The target is small ribosomal subunit protein bS6: MAFYEHVVIARQDISPQQAEALNEQLKALIEENGGHIAKIEYWGLRNLTYRIKKNRKGHYSLLAIDAPAPAVKEMERQLLINEDVLRFMTIRVEELDLELSPVLARRDRGDRPERPREDFGAQAQA

The starting binder is a 64-residue helical minibinder: SIVEELKKKIKKSKNKSEARFYIYEFLVDLQDELSPSELEELKEKLKNTSNVEDMIKIIKDIFN

Predicted structure:
Amino acid sequence: MAFYEHVVIARQDISPQQAEALNEQLKALIEENGGHIAKIEYWGLRNLTYRIKKNRKGHYSLLAIDAPAPAVKEMERQLLINEDVLRFMTIRVEELDLELSPVLARRDRGDRPERPREDFGAQAQA
Amino acid sequence: SIVEELKKKIKKSKNKSEARFYIYEFLVDLQDELSPSELEELKEKLKNTSNVEDMIKIIKDIFN
């Protein structure tokens, strides 16, 4: 058993609900392989720092994982073949961050994804 | 530079979780800029580190 922090980026074309469903699939996979997900944070649809291929945005999520290494390796194997996954990174850590504040997904509370009008970063209806 | 932009975001962060978010967002986006060996070195160094300041130091060393 070890601790991991895992970031996954899903294609911008999928819905937020589909991105959250991906996270639940990863949770189920970890649990089936003897692990536990201590925290899942959906960080929302965000600009990529660098454009990855043709995508300018992606759905970012963090999973805090307490699992045996084989469970994490199986999760990574599944992610490599998942067409909705652009990138991921798994880092083994000595301690999980269990603070439940997904601060960037909530940025100012004014950023409600009603009709993906991303300008202004707020609810402004440009 | 991109590392300087990361430092600014971290300084403005309200808590450790927000700072770690920026670091992980930065890392997952930038992994294509690293060779496979550099990426493995980064992950190896980060696995023993949960301190935000140490993570930034590791990032600066590998990207510079």

The site is a face of the target's β-sheet and its neighboring loops. Binder helix 2 lies across target Val7, Ile9, Met89 and Ile91, with charged target residues Glu5, Arg46, Arg87 and Asp97 around them, while helix 3 runs by target Arg92. Every structure here, and every verdict on binding, is computed rather than measured. Each design edits the reference, meaning the best binder so far, and residues belong to the binder unless marked as the target's.

With Val28Trp/Asn48Arg, the predicted complex is looser than with the starting binder. Val28 nestles among target Val7, Ile9, Arg87, Phe88 and Met89, while Asn48 only grazes target Glu94. The variant has no reliable pose. An indole may be too big for valine's spot, though the two edits aren't separated.

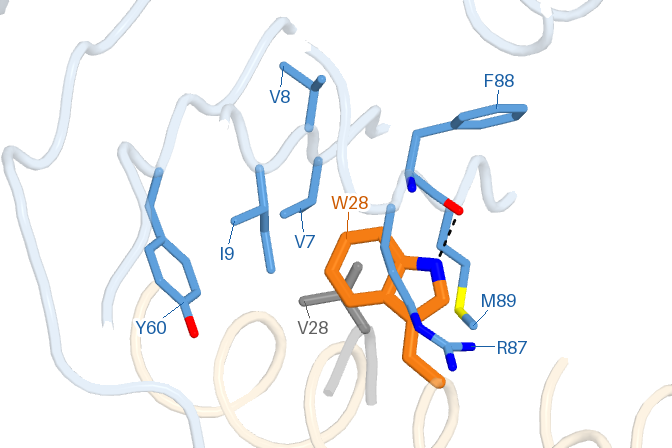
Val28Trp by target Val7, Ile9 and Met89, with the old side chain gray, the new one orange and target residues blue. These views use one predicted model apiece and draw its polar contacts as dashes; the text follows the consensus of the predictions, so the two can differ.

Lys43Glu/Lys47Ile appears to disfavor binding in the model. Ile47 still rests on target Arg92 and removes a close pairing of positive charges, while Glu43 only brushes target Thr90. Val28 also loses touch with target Phe88. Any relief from repulsion seems too small to pay for the pair.

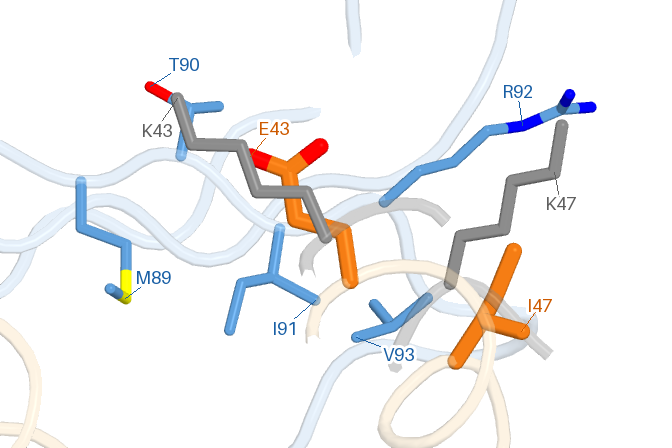
Lys47Ile and Lys43Glu near target Met89, Thr90 and Arg92.

The Leu30Glu/Lys47Tyr variant is predicted to bind about as tightly as the reference. Tyr47 spreads over target Arg92, Val93 and Glu94, but Glu30 gives up leucine's packing on target Tyr50. A gain and a loss may cancel, and neither edit is kept.

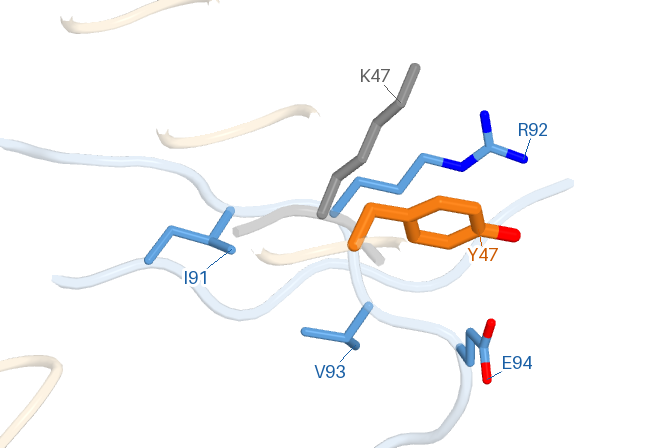
Lys47Tyr beside target Arg92, Val93 and Glu94.

With Asn15Thr/Glu25Gln, the modelled complex is likely no different from the reference. Gln25 stays against target Tyr60 but loses glutamate's salt bridge to target Arg46. Thr15 picks up target Pro102, and the Val28 backbone hydrogen-bonds to target Arg87. The salt bridge looks dispensable, but the reference stays.

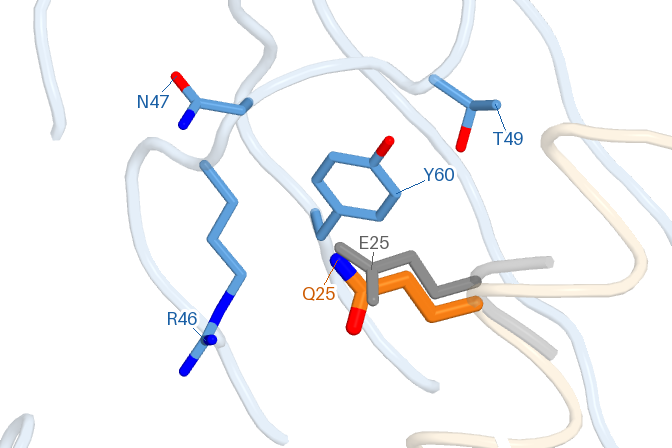
Glu25Gln near target Arg46 and Tyr60.

Phe21Tyr/Lys43Phe is predicted to work against binding. Phe21 packs on target Trp43 and Arg46, and Lys43 skims target Met89 and Thr90. No dependable pose emerges, so contacts can't say whether the added hydroxyl or the new ring is responsible.

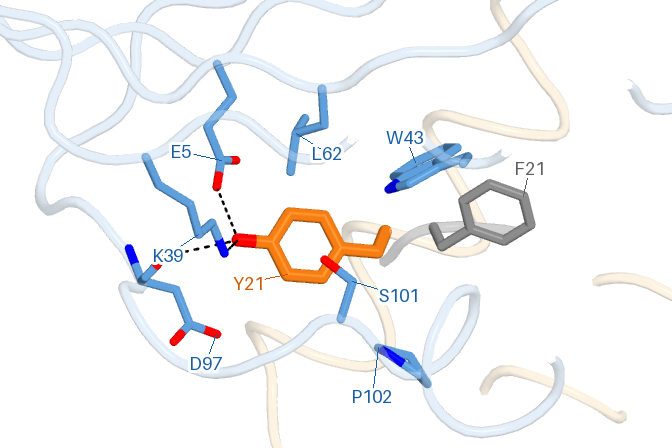
Phe21Tyr near target Trp43 and Leu62.

The Glu25Gln/Asn48His variant is predicted to bind more tightly, and it becomes the reference. Gln25 again keeps target Tyr60 without the salt bridge. His48 hydrogen-bonds to target Glu94, which asparagine hardly reached, and Phe21 adds packing on target Leu62. Since Glu25Gln was neutral alongside Asn15Thr, the histidine is the likelier source of the gain, although it isn't tested alone.

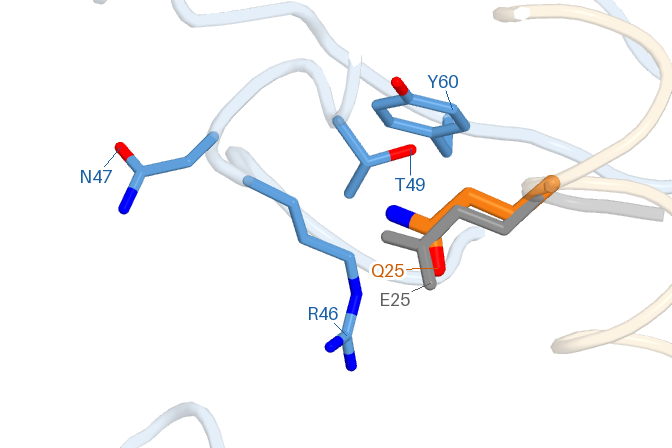
Glu25Gln among target Arg46, Asn47, Thr49 and Tyr60.

With Gln25Leu/Leu27Asn/Leu42Ile, the predicted complex is far looser, with no trustworthy pose. In the reference, Gln25 lies on target Tyr60, Leu27 packs on target Met89, and Leu42 grazes that methionine. Putting an amide against methionine and a hydrocarbon at a polar rim could both be costly.

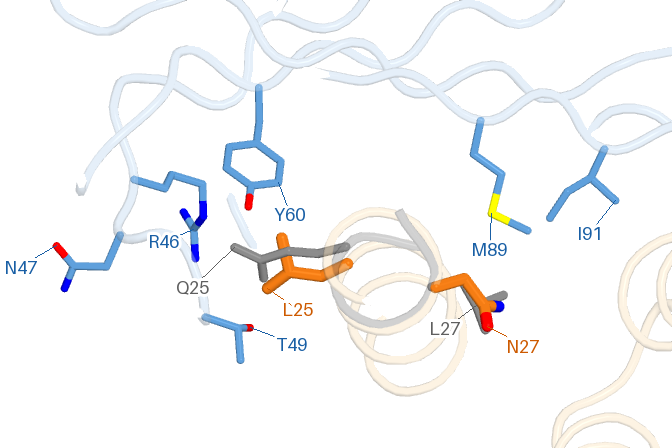
Gln25Leu and Leu27Asn near target Tyr60 and Met89.

Asp29Tyr/Gln31Trp appears strongly unfavorable in the prediction. Asp29 hydrogen-bonds to target Thr49 and Tyr60, and Gln31 to the backbone of target Phe88. The new rings lose these bonds and only pack, Tyr29 on target Thr49 and Tyr50 and Trp31 on target Met89, and the binder shifts. Extra surface seems a poor substitute for well-placed polar groups.

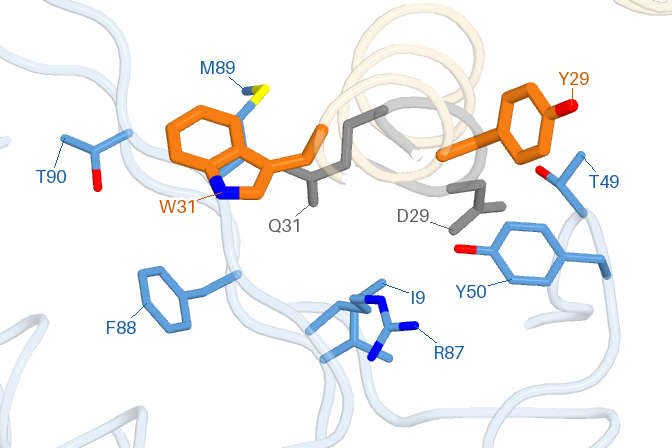
Asp29Tyr and Gln31Trp near target Thr49, Tyr50, Phe88 and Met89.

The Leu42Glu/Lys47Glu variant is expected to bind much less tightly. Glu47 turns the like-charge pairing with target Arg92 into a salt bridge but loses target Val93, and Glu42 drops leucine's light touch on target Met89. These contacts hardly explain so large a loss. Replacing a leucine with a charge may upset the binder's own packing.

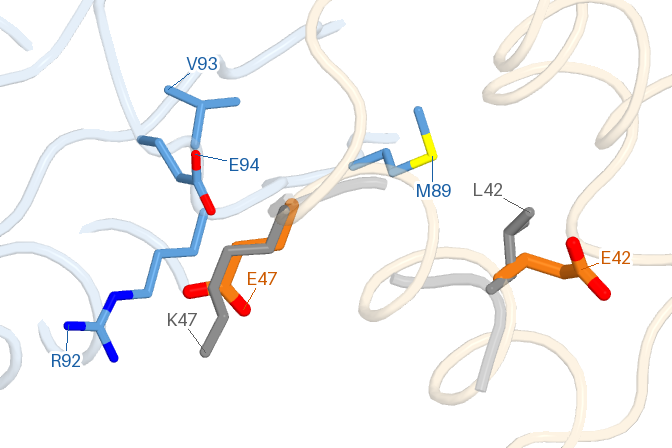
Lys47Glu and Leu42Glu near target Arg92 and Met89.

With Lys16Leu/Lys47Ser, the complex is likely looser in the model. Leu16 only skims target Asp97, as lysine did, and the short Ser47 keeps target Arg92 but no longer reaches target Val93. Packing by Ser17, Glu18 and Arg20 thins too, so the cost may be spread out.

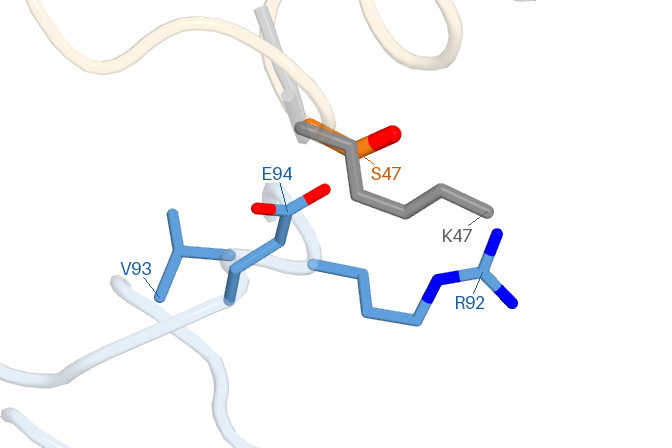
Lys47Ser beside target Arg92 and Val93.

Asn15Ala/Leu39Ile/Lys47Arg is computed to disfavor binding. Arg47 retains the like charge beside target Arg92 and loses target Val93. Ala15 trades faint contacts with the target's 99–101 stretch for one with target Pro102, and Ile39 no longer brushes target Met89. Small losses may be adding up.

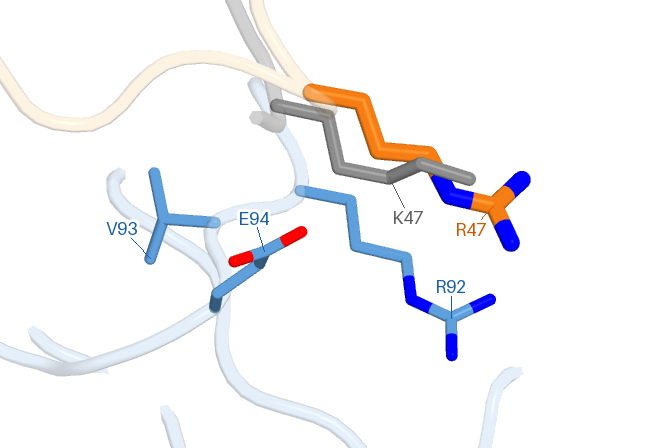
Lys47Arg beside target Arg92 and Val93.

The Asn15Phe/Lys16Arg variant is predicted to bind less tightly. Phe15 packs on target Glu99 and Pro102, where asparagine had only glancing contacts, and Arg16 grazes target Asp97 and Glu99 without forming a salt bridge. The contacts don't account for the decline.

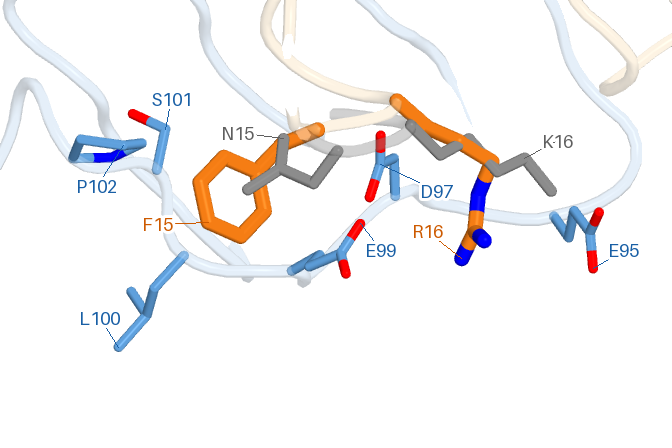
Asn15Phe and Lys16Arg near target Asp97, Glu99 and Pro102.

With Leu27Glu/Lys43Arg, the modelled complex is much looser. Glu27 puts a carboxylate against target Met89, where leucine was a natural match. Arg43 finds a salt bridge to target Glu5 and packs on target Ile91, but abandons lysine's contact with target Met89 and its hydrogen bond to the target Thr90 backbone. Losing hydrocarbon cover on the methionine is a plausible cause.

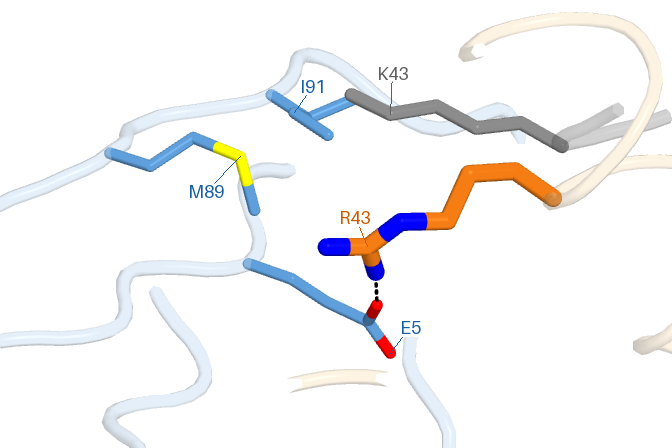
Lys43Arg near target Glu5, Met89 and Ile91, with the old binder laid onto the new pose.

Arg20Leu/Val28Ile/Asp32Gln is predicted to favor binding strongly, and all three edits enter the reference. Leu20 gives up arginine's salt bridges to target Glu5 and Asp97 and packs on target Trp43. Ile28 brings one more carbon to target Val7, Ile9, Arg87 and Met89. Gln32 replaces a salt bridge to target Arg87 with a hydrogen bond and packing. The binder shifts, and Lys16 now pairs with target Asp97. Better nonpolar fit, with fewer charges to strip of water, could explain the gain, but no one edit can be credited.

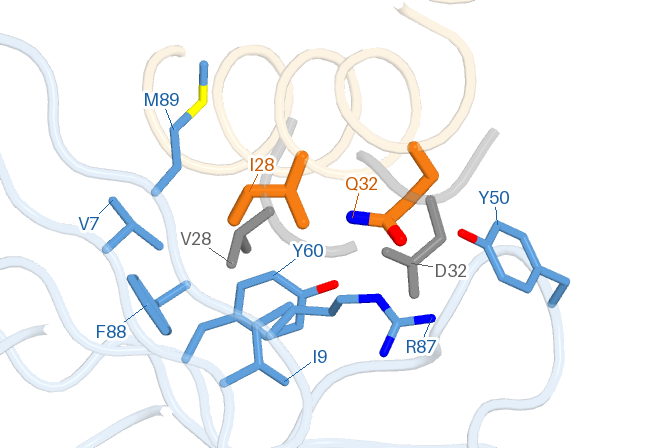
Val28Ile and Asp32Gln near target Val7, Ile9, Arg87 and Met89.

The Val52Pro/Met55Lys variant is expected to bind about as tightly as this reference, and it isn't carried forward. Neither original helix 4 residue has a steady target contact, nor does Pro52. Lys55 forms a salt bridge to target Glu5, but the pose moves, with Gln25 leaving target Thr49 and Lys47 no longer packing on target Arg92. The exchange seems to break even.

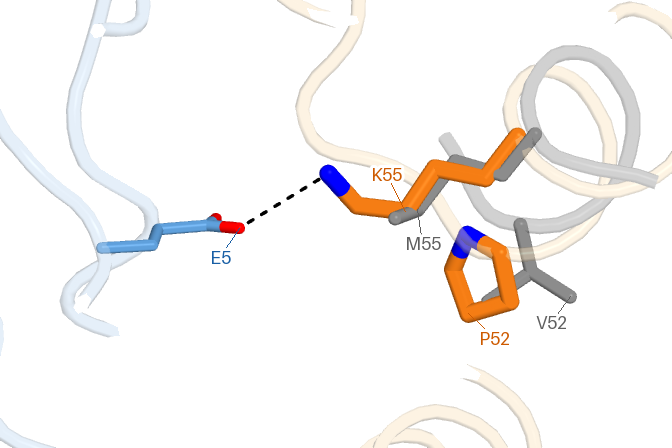
Met55Lys and Val52Pro, with target Glu5.

With Ser17Arg/Tyr24Phe/Lys47Ser, the predicted complex is far looser. Arg17 loses serine's hydrogen bond to target Glu41. Phe24 can't make tyrosine's bond to target Glu5 and keeps only target Val7, losing target Trp43 and Ile91. Ser47 preserves lysine's contacts with target Arg92 and Glu94, so suspicion falls on the two missing hydroxyls.

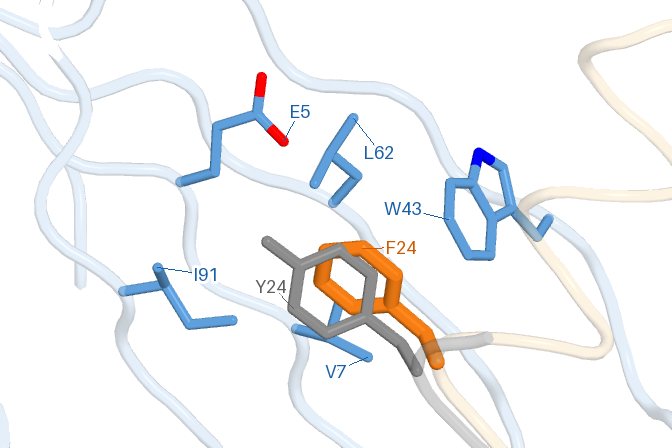
Tyr24Phe among target Glu5, Val7, Trp43 and Ile91.

Ser17Tyr/Phe21Tyr/Lys43Trp appears highly unfavorable in the model, which settles on no reliable pose. The edits enlarge Ser17 at target Glu41, Phe21 at target Trp43, Arg46 and Tyr60, and Lys43 at target Met89 and Thr90. Crowding is plausible. This echoes Phe21Tyr/Lys43Phe, again without telling the positions apart.

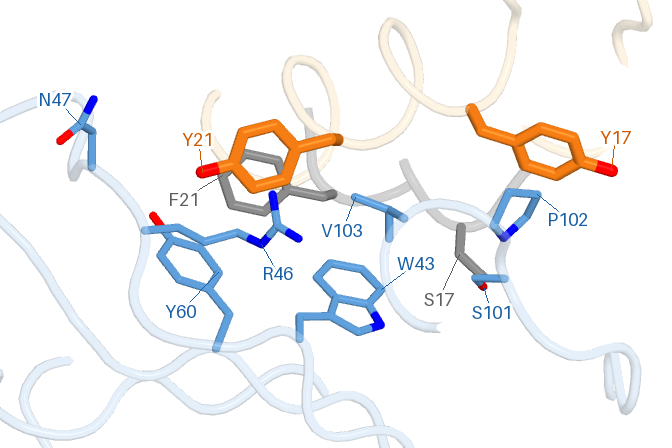
Phe21Tyr and Ser17Tyr near target Trp43, Arg46 and Tyr60.

The Gln31Gly/Ser50Thr variant is predicted to bind far less tightly. Gly31 loses both the hydrogen bond to the target Phe88 backbone and the packing on target Met89, and glycine also tends to destabilize helices. Thr50 packs on target Val93, whereas serine grazed target Glu95. The binder shifts, losing its bonds to target Glu41 and Asp97. The glycine looks the likelier cause.

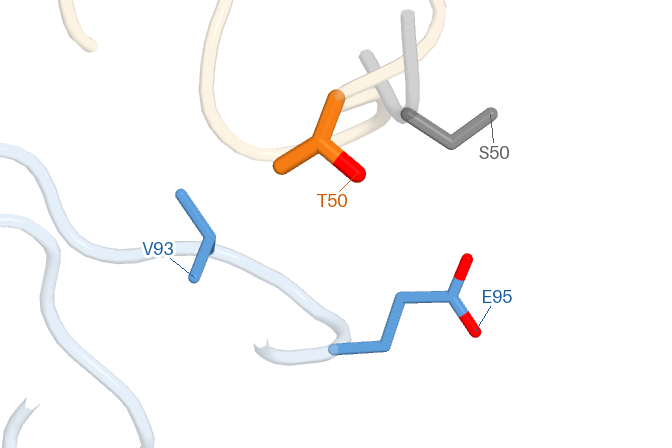
Ser50Thr near target Val93 and Glu95.

With Ser17Arg/Tyr24Phe, the modelled complex is much looser. Arg17 leaves target Glu41 to lie on target Asp97, which Lys16 lets go of as the pose shifts. Phe24 packs on target Glu5, Val7 and Ile91 but has no hydrogen bond, and both it and Leu20 lose target Trp43. So the earlier drop doesn't require Lys47Ser, though these two edits remain unseparated.

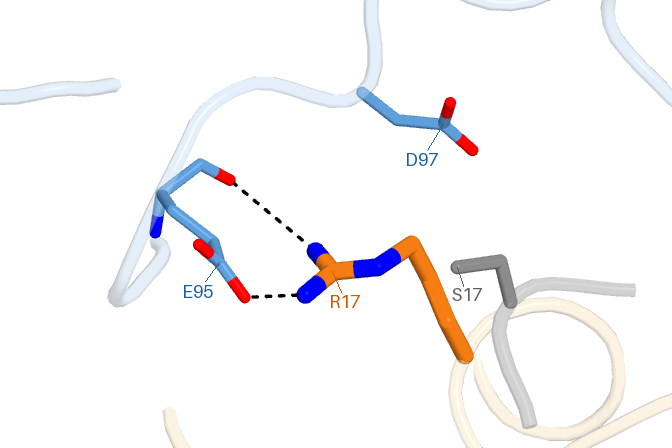
Ser17Arg near target Glu95 and Asp97, with the old binder laid onto the new pose.

The best design overall carries Arg20Leu/Glu25Gln/Val28Ile/Asp32Gln/Asn48His, has a confidently modelled interface, and is predicted to bind far better than the start: SIVEELKKKIKKSKNKSEALFYIYQFLIDLQQELSPSELEELKEKLKHTSNVEDMIKIIKDIFN

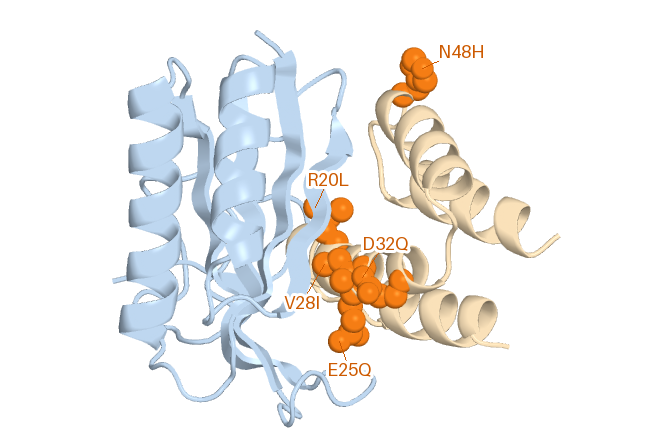
The final complex, with the target pale blue, the binder pale orange and side chains that differ from the start as orange spheres.

The predictions favor a helix 2 with a snug nonpolar face: Leu20 and Phe21 on target Trp43, Leu27 on target Met89, and the modestly sized Ile28 over target Val7 and Ile9. Tyr24 bridges both kinds of chemistry, packing its ring on the sheet and offering its hydroxyl to target Glu5.

Around that face they favor hydrogen bonders, many of them uncharged: Ser17 for target Glu41, Gln25 for target Asn47 and Tyr60, Asp29 for target Thr49, Gln31 for the target Phe88 backbone, and Gln32 for target Arg87. Lys16 pairs with target Asp97. On helix 3, Lys43 reaches the target Thr90 backbone, Leu46 covers target Ile91, and His48 bonds to target Glu94. Lys47 stays despite neighboring target Arg92, since no design replacing it is predicted to do better.

Most of these preferences are inferred from combined edits. With that caveat, the predictions argue against large aromatics at 17, 28, 29, 31 and 43, tyrosine at 21, polar residues at 27, and removing the hydrogen-bonding groups at 17, 24 and 31. They also give little reason to add salt bridges at the expense of packing.